# Shaping an antibody interface against a DUF167 protein

The target was a DUF167 domain-containing protein from the Patescibacteria group, or possibly one domain of it: MFIKVRVFSGCKKEEIVKKNNNSFILKVKEKAERNMANKRVCEIIAREFSVSIKSVRIINGHQSPSKILSINDIF

The starting binder was an antibody Fv: VH: EVQLVESGAEVKKPGSSVKVSCKASGYTFNTGSMHWVRQAPGQGLEWMGGIVLILGIPYYAQKFQGRVTITADESTSTAYMELSSLRSEDTAVYYCARNYKLGSFGMGVWGQGTTVTVSS VL: QSALTQPASVSGSLGQSVTISCTGTSSDVGDLDEVSWYQQHPGKAPNLMIYEDERASGVSNRFSGSKSGNTASLTISGLQAEDEADYYCSSLLRSNTWVFGGGTKLTVL

Backbone model:
């Protein structure tokens, strides 16, 4: 399964909003230093989708606020 | 002030079905998972299944596959669990529970529990 | 049988420490990275104490969680009378479904 995520970093509170069935907006507290925000993005998605963190990875947009994530073993 | 309020106690006959509701308040309903956990008298906690709320996708413990249906209604902020083909061993307290907070998996908010009694 | 094994009971004296174990007993259990701990008093809903290595909000620092190999542990220091309860561990299985351990009754002497 693939999803699109638009990430806002350095926020005061974490938030996830569904735009459509495969597109989401995600606010994280971590600064735009991409490795730190990227780790938290994957953690939030894994836990919100009820899968292991090992099932979630960024496949496109590691250095971009617009990312594509792969989610395995969800269905 | 996150709260989960379940529907009232039920007395059911063997072979019938029960549908328990769980109304959420105090947070955005469409985040996290809603879990269903039962506890028979004098027994431990048993996870039955859940629903990934942002996707609307249910998932079930193998033991309950085919007997349990878990749904959610965003417009009323209510989740449902329906258990069919009831037997006396289904007599238990049924809890709904959800994630502690965004990006955590611990079941940090619990309903008060719904007692379902199955007797002839 | 649960894929998570807990002792049926443990006991300790006021002011002492106890540890409750939770051991993965089958290949269905991962590396226990998604373990959580619950306290339940009689007639009440369970209460989340620990998720992973973090305490839930409002939980005393007398409660701590740890993991080694296929065993997770809940340690309660400075035992108080109100700590007398049933304790459950829970974990995500490889199937991405959840399981609870069988529960441990803690008696405070």
């Amino acid at each position: 399964m693939f999803i699109k995520v638009r990430v806002f970093s350095g926020c005061k509170k974490e938030e996830i909003v569904k735009k459509n069935n495969n597109s989401f907006i995600l606010k994280v507290k971590e600064k735009a230093e991409r490795n730190m925000a990227n780790k938290r993005v994957c953690e939030i998605i894994a836990r919100e989708f009820s899968v292991s963190i090992k099932s979630v990875r960024i496949i496109n947009g590691h250095q971009s606020p617009s990312k594509i994530l792969s989610i395995n073993d969800i269905f | 002030e996150v709260q989960l309020v379940e529907s009232g106690a039920e007395v059911k006959k063997p072979g019938s079905s029960v549908k328990v509701s769980c109304k959420a308040s105090g947070y955005t309903f469409n985040t996290g998972s809603m879990h269903w956990v039962r506890q028979a008298p004098g027994q431990g906690l048993e996870w039955m299944g859940g629903i990934v709320l942002i996707l609307g996708i249910p998932y079930y413990a193998q033991k309950f596959q085919g007997r349990v249906t878990i749904t959610a209604d965003e417009s009323t902020s209510t989740a449902y669990m329906e258990l069919s083909s009831l037997r006396s061993e289904d007599t238990a307290v049924y809890y709904c529970a959800r994630n502690y907070k965004l990006g955590s998996f611990g079941m940090g908010v619990w309903g008060q529990g719904t007692t379902v009694t199955v007797s002839s | 049988q649960s894929a998570l094994t807990q002792p049926a009971s443990v006991s300790g004296s006021l002011g002492q420490s106890v540890t409750i174990s939770c051991t993965g007993t089958s290949s269905d259990v991962g590396d226990l990275d998604e373990v959580s701990w619950y306290q339940q008093h009689p007639g009440k809903a369970p209460n989340l104490m620990i998720y992973e290595d973090e305490r839930a909000s409002g939980v005393s620092n007398r409660f701590s969680g740890s993991k080694s190999g296929n065993t997770a542990s809940l340690t309660i220091s400075g035992l108080q009378a109100e700590d007398e309860a049933d304790y459950y561990c829970s974990s995500l299985l490889r199937s991405n479904t959840w399981v609870f351990g069988g529960g441990t009754k803690l008696t405070v002497l």

The site spanned a strand bearing I16 and K18, a helix bearing I44, R47, E48 and F49, the following stretch from S50 to K54, and the C-terminal D73 and F75. Antibody residues carry the prefix VH or VL, target residues carry none, and numbering is sequential along each chain. All structures and outcomes were predictions, unsupported by any measurement of affinity. At each step, a script made replacements in the best design so far, termed the template.

## 1. VH L102K and VL D31N

VH L102, in CDR-H3, lay against E14, E15, I16, I44 and E48, while VL D31, in CDR-L1, formed a salt bridge with K54. With lysine and asparagine in their places, the variant scored far below the template and had no reliable pose. Despite the nearby glutamates, lysine may have fitted the leucine's niche poorly, although removing the VL charge could also have been responsible.

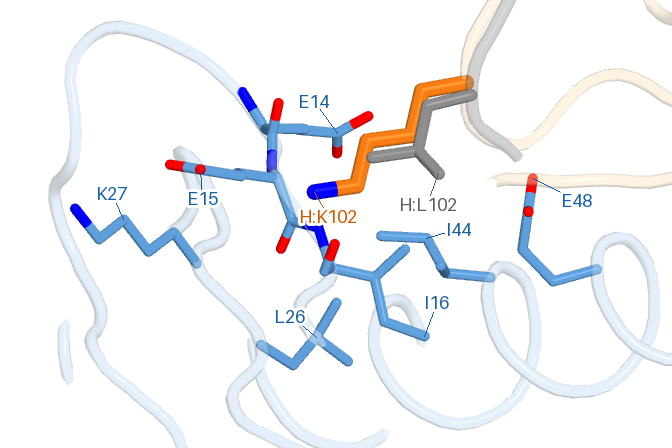
VH L102K laid onto the template's pose near E14, I16, I44 and E48, with the old side chain gray, the new one orange and target residues blue. In every panel, a dashed line is a polar contact in that particular model; only those that persist from model to model count as bonds in the text.

## 2. VH L55K and VL N96L

In CDR-H2, VH L55 touched M1 and F49. In CDR-L3, VL N96 touched V51 and hydrogen-bonded to the backbone of S52 and D73. Replacing both gave a score far below the template's, and the complex could not be modelled with confidence. Either adding charge to a hydrophobic contact or removing a hydrogen-bonding amide might have been the cause.

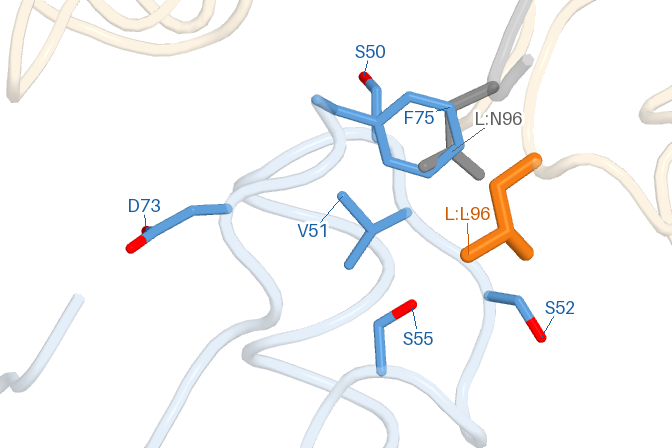
VL N96L beside V51, S52 and D73.

## 3. VH S104E and VL N96Y

VH S104 of CDR-H3, which only grazed R47, became glutamate, and tyrosine took the place of VL N96 against V51, S52 and D73. This pair scored far below the template. No dependable pose emerged, so any pairing of glutamate with R47 remained unknown; crowding by the tyrosine ring was one possible explanation.

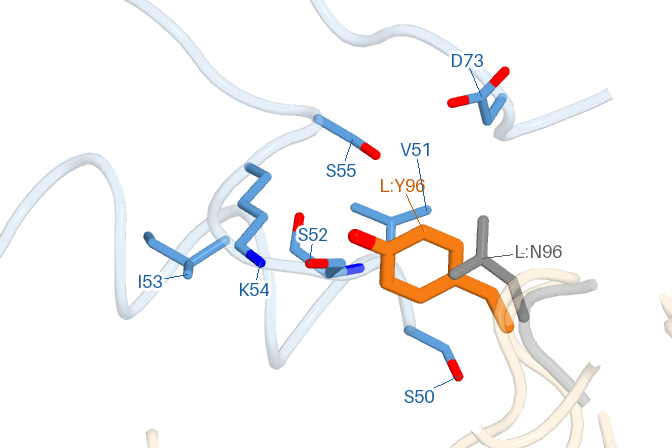
VL N96Y overlaid on the template's pose near V51, S52 and D73.

## 4. VH Y59E

VH Y59, in CDR-H2, both rested against S50 and hydrogen-bonded to it. Glutamate here was enough to put the score far below the template's and leave the binding mode uncertain. It can accept hydrogen bonds, but probably lacked the reach and flat packing surface of tyrosine.

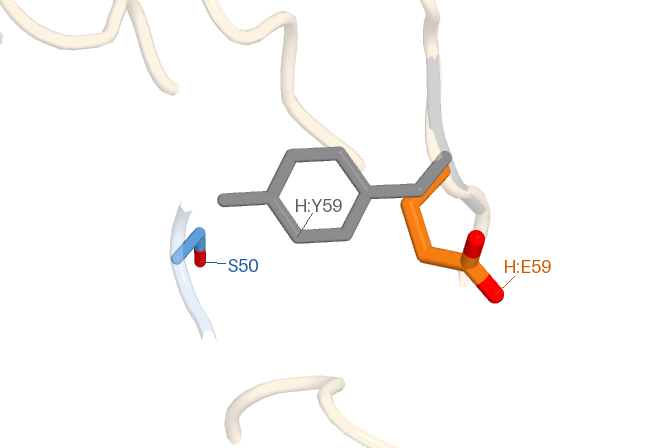
VH Y59E superimposed on the template's pose next to S50.

## 5. VH T31P and VH S33W

Both replacements fell in CDR-H1, where VH T31 contacted I16 and VH S33 lightly brushed E48 and S50. The variant scored far below the template, with no convincing placement on the target. Proline may have distorted the loop, or tryptophan may have overfilled the serine's space.

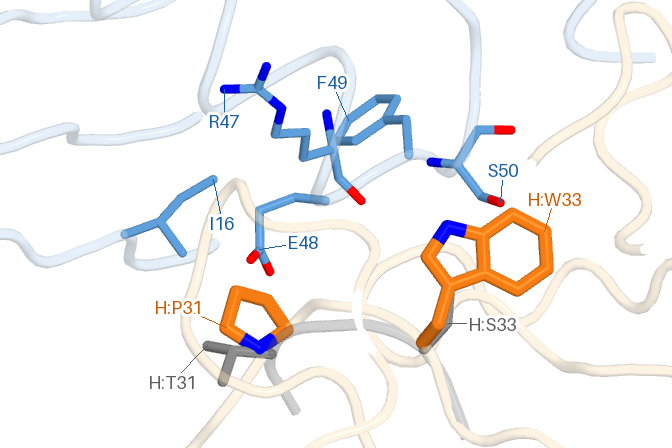
VH T31P and VH S33W laid onto the template's pose near I16, E48 and S50.

## 6. VL L92Y

VL L92, in CDR-L3, made a hydrophobic contact with V51. Tyrosine scored far below the template's leucine, and its contacts could not be assigned reliably. A longer, rigid side chain with a polar tip was presumably hard to accommodate beside the valine.

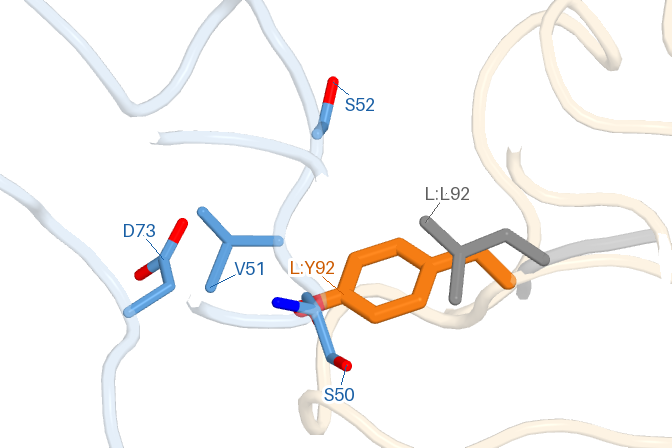
VL L92Y with S50, V51, S52 and D73.

## 7. VL N96R

Arginine replaced VL N96, which had touched V51 and bonded to the backbone of S52 and D73. The design scored above the template and succeeded it. VL R96 kept the V51 contact and exchanged the backbone bonds for a salt bridge with D73, while VH I57 lost touch with F75. A long, flexible cation apparently suited this acidic end of the target.

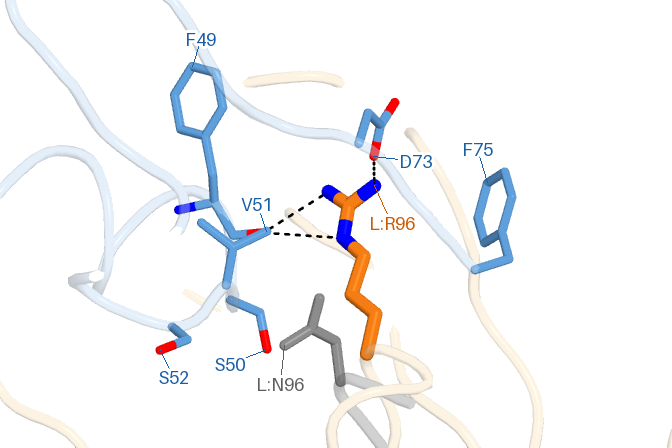
VL N96R among S50, V51, D73 and F75.

## 8. VH I54Q and VH N99Y

VH I54, in CDR-H2, nestled among I16, K18 and F24, with a backbone hydrogen bond to K18; VH N99, in CDR-H3, scarcely reached E48. Together the replacements scored far below the template, and no trustworthy pose resulted. Glutamine may have been too polar for the largely hydrophobic patch, but the added tyrosine bulk could equally have interfered.

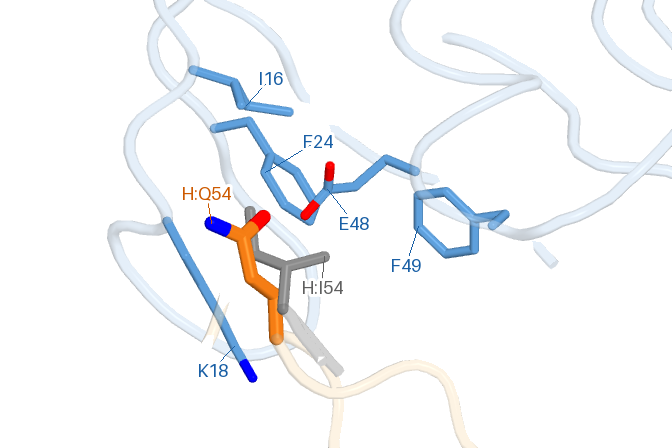
VH I54Q near I16, K18 and F24.

## 9. VL R96L

VL R96 lay against V51 and paired with D73. With leucine as the sole change, the score dropped far below the template's and the pose became unreliable. Hydrophobic packing alone therefore seemed insufficient at a position where both asparagine and arginine had made polar contacts.

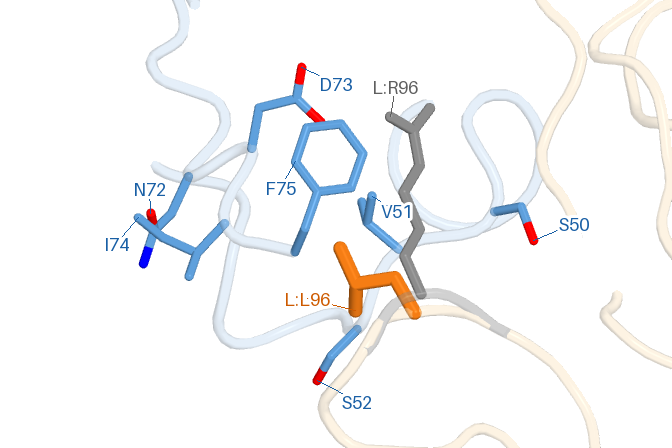
VL R96L overlaid on the template's pose near V51, D73 and F75.

## 10. VH G32V

The backbone of VH G32, in CDR-H1, hydrogen-bonded to E48. The valine variant scored far below the template. That bond disappeared, leaving only a marginal contact, although VH I57 regained F75 and VL R96 added packing and a hydrogen bond at D73. The branched side chain probably prevented the close backbone approach that glycine allowed.

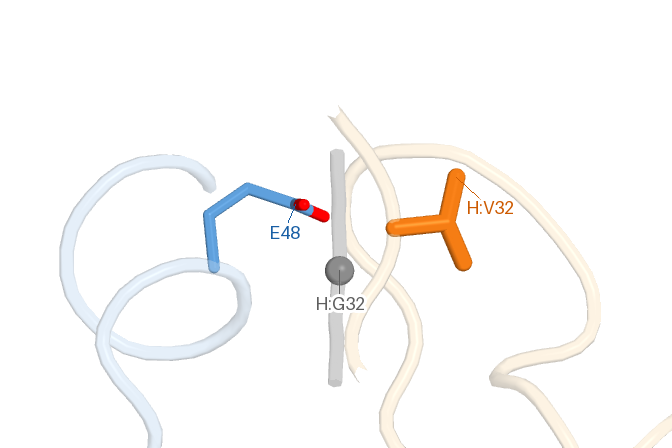
VH G32V opposite E48.

## 11. VH L55F

Phenylalanine enlarged VH L55, which had contacted M1 and F49. The result scored below the template. The ring kept F49, gave up M1 and reached N21, F24 and F75. This wider reach did not explain the decline, but showed that touching more of the target did not guarantee a better predicted fit.

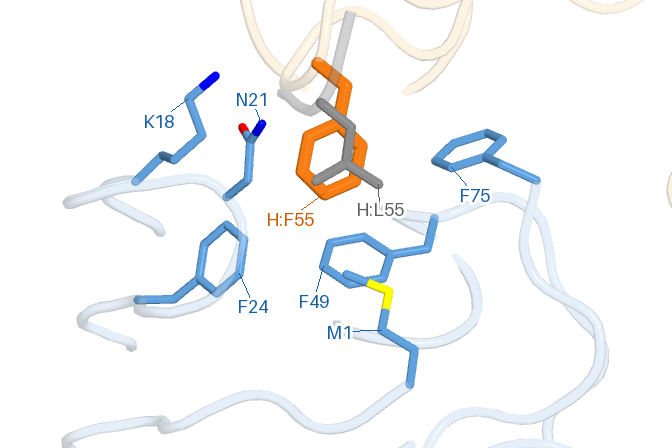
VH L55F among M1, N21, F24, F49 and F75.

## 12. VH I57T and VL D33E

VH I57, in CDR-H2, had no consistent partner, whereas VL D33, in CDR-L1, formed a salt bridge with K54 in the template. The pair scored above that template, and both replacements were carried forward.

VH T57 likewise made no stable contact. VL E33 lay against S52 and hydrogen-bonded to it and to the I53 backbone. VL S95 gained contact with V51 and a bond to the S52 backbone, and VL R96 formed a main-chain bond with S50. Salt bridges from VL D31 to K54 and VL E52 to R47 were lost. Glutamate's extra methylene may have let it reach the start of the short helix at I53, although neither replacement was tested alone.

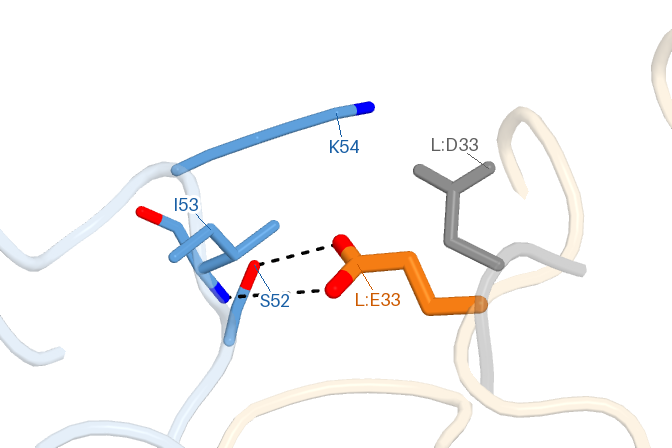
VL D33E beside S52, I53 and K54.

## 13. VL S95D

VL S95, in CDR-L3, now touched V51 and bonded to the S52 backbone. Aspartate scored far below the template and held no lasting contact. VL E33 traded its S52 packing and I53 bond for a salt bridge with K54, and VH Y59 lost its packing against S50. New contacts from VH T57 to F75 and VL R96 to D73 did not compensate. A larger, charged group probably could not occupy the serine's position.

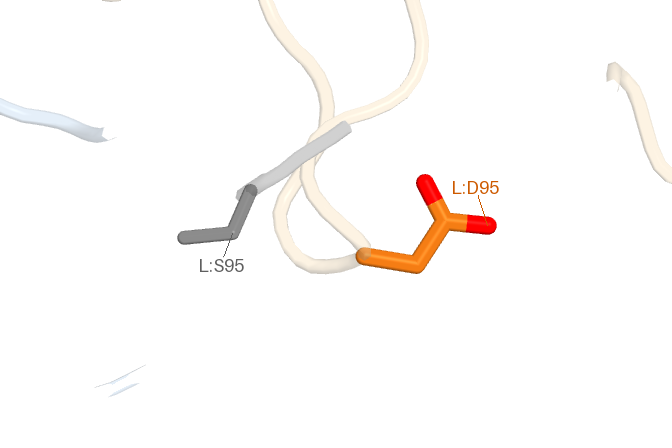
VL S95D with the template laid onto the new pose and no target residue near enough to draw.

## 14. VL S95P

Proline was placed at the same serine, the partner of V51 and S52. This design scored below the template. VL P95 met D73 and F75 instead, VH L55 reached N21, and VL E33 again exchanged its S52 packing and I53 bond for K54. Both replacements at this position suggested that the serine helped seat VL against S52.

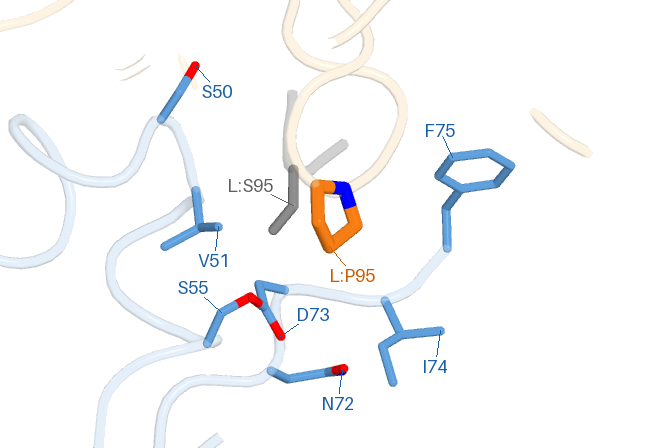
VL S95P near V51, D73 and F75.

## 15. VH F105Y

VH F105, in CDR-H3, rested on R47. Tyrosine scored about level with the template, which was retained. The contact persisted, suggesting that the ring supplied the packing and the hydroxyl contributed little.

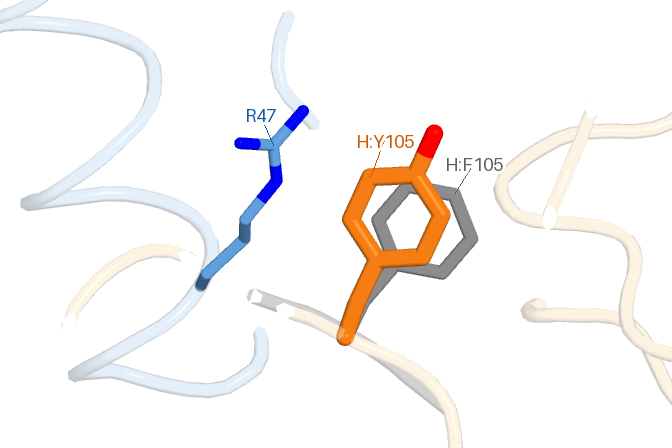
VH F105Y alongside R47.

## 16. VL R96N

In this template, VL R96 touched S50 and F75 and hydrogen-bonded to the backbone of F49 and S50. Restoring asparagine sent the score far below the template's. Its original contacts with V51, S52 and D73 returned, but VL S95 lost V51, and VL E33 gave up its S52 packing and I53 bond to engage K54. Arginine thus appeared to support its neighbours' contacts as well as its own.

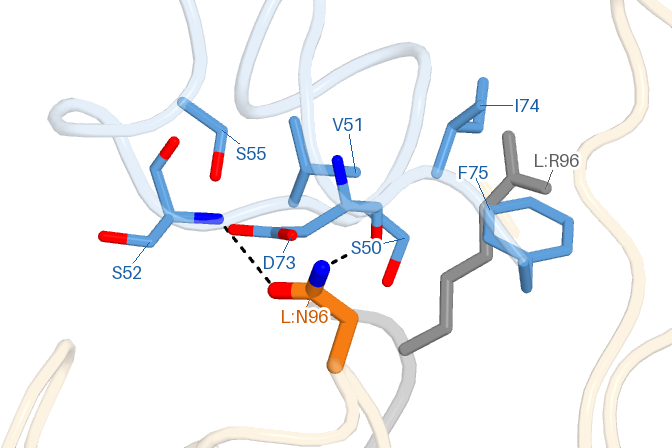
VL R96N among S50, V51, S52, D73 and F75.

## 17. VH G103I and VL W98Y

The backbone of VH G103, in CDR-H3, hydrogen-bonded to R47, and VL W98, in CDR-L3, bonded to S50. The double replacement scored below the template, and both bonds vanished. VH I103 touched E14, VL Y98 hardly reached S50, VH L102 lost E48, and VL L92 lost V51. Bulk at the glycine, the smaller aromatic ring, or both may have unsettled the interface.

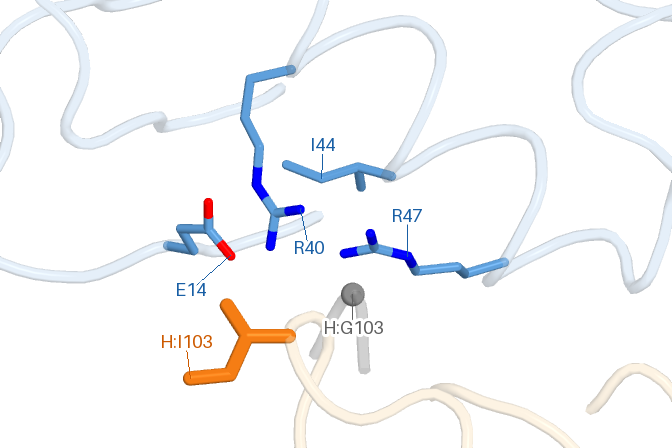
VH G103I near E14, R40, I44 and R47.

## The final design

The best design came from step 12. It carried VH I57T, VL D33E and VL N96R, had a confidently predicted interface, and scored far above the start.

Its sequence was: VH: EVQLVESGAEVKKPGSSVKVSCKASGYTFNTGSMHWVRQAPGQGLEWMGGIVLILGTPYYAQKFQGRVTITADESTSTAYMELSSLRSEDTAVYYCARNYKLGSFGMGVWGQGTTVTVSS VL: QSALTQPASVSGSLGQSVTISCTGTSSDVGDLEEVSWYQQHPGKAPNLMIYEDERASGVSNRFSGSKSGNTASLTISGLQAEDEADYYCSSLLRSRTWVFGGGTKLTVL

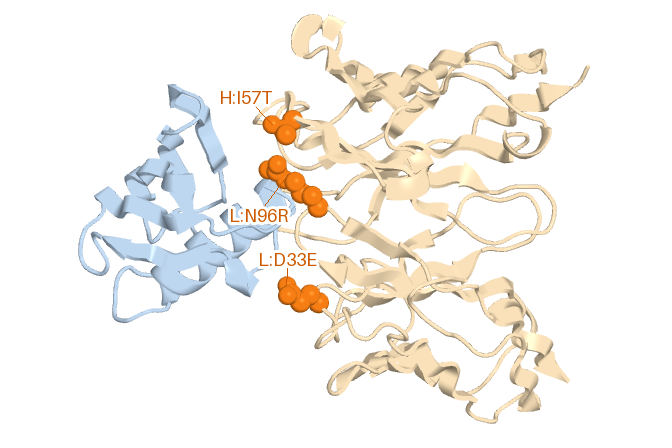
The final complex, with the target pale blue, the binder pale orange and side chains differing from the start as orange spheres.

## What the predictions favored

On VH, the predictions favored aliphatic side chains: VH I54 against I16, K18 and F24, VH V52 and VH L55 against F49, and VH L102 against I16 and I44. They also favored VH Y59 at S50, either phenylalanine or tyrosine at VH 105 against R47, and glycine at VH 32 for a backbone bond to E48. Support for VH I54, VH L102, VH G103 and VL W98 came only from paired replacements, and VH V52 was never varied.

On VL, they favored hydrogen bonds along F49 to I53, many to the target's backbone. These came from a long arginine at VL 96, a small serine at VL 95, glutamate at VL 33 and tryptophan at VL 98, with VL L92 covering V51. Salt bridges to K54 appeared dispensable.

The changes to avoid, on this computed evidence, were added bulk at VH 32, VH 55 or VL 92, acidic residues at VH 59 or VL 95, proline at VL 95, and leucine or asparagine in place of VL R96.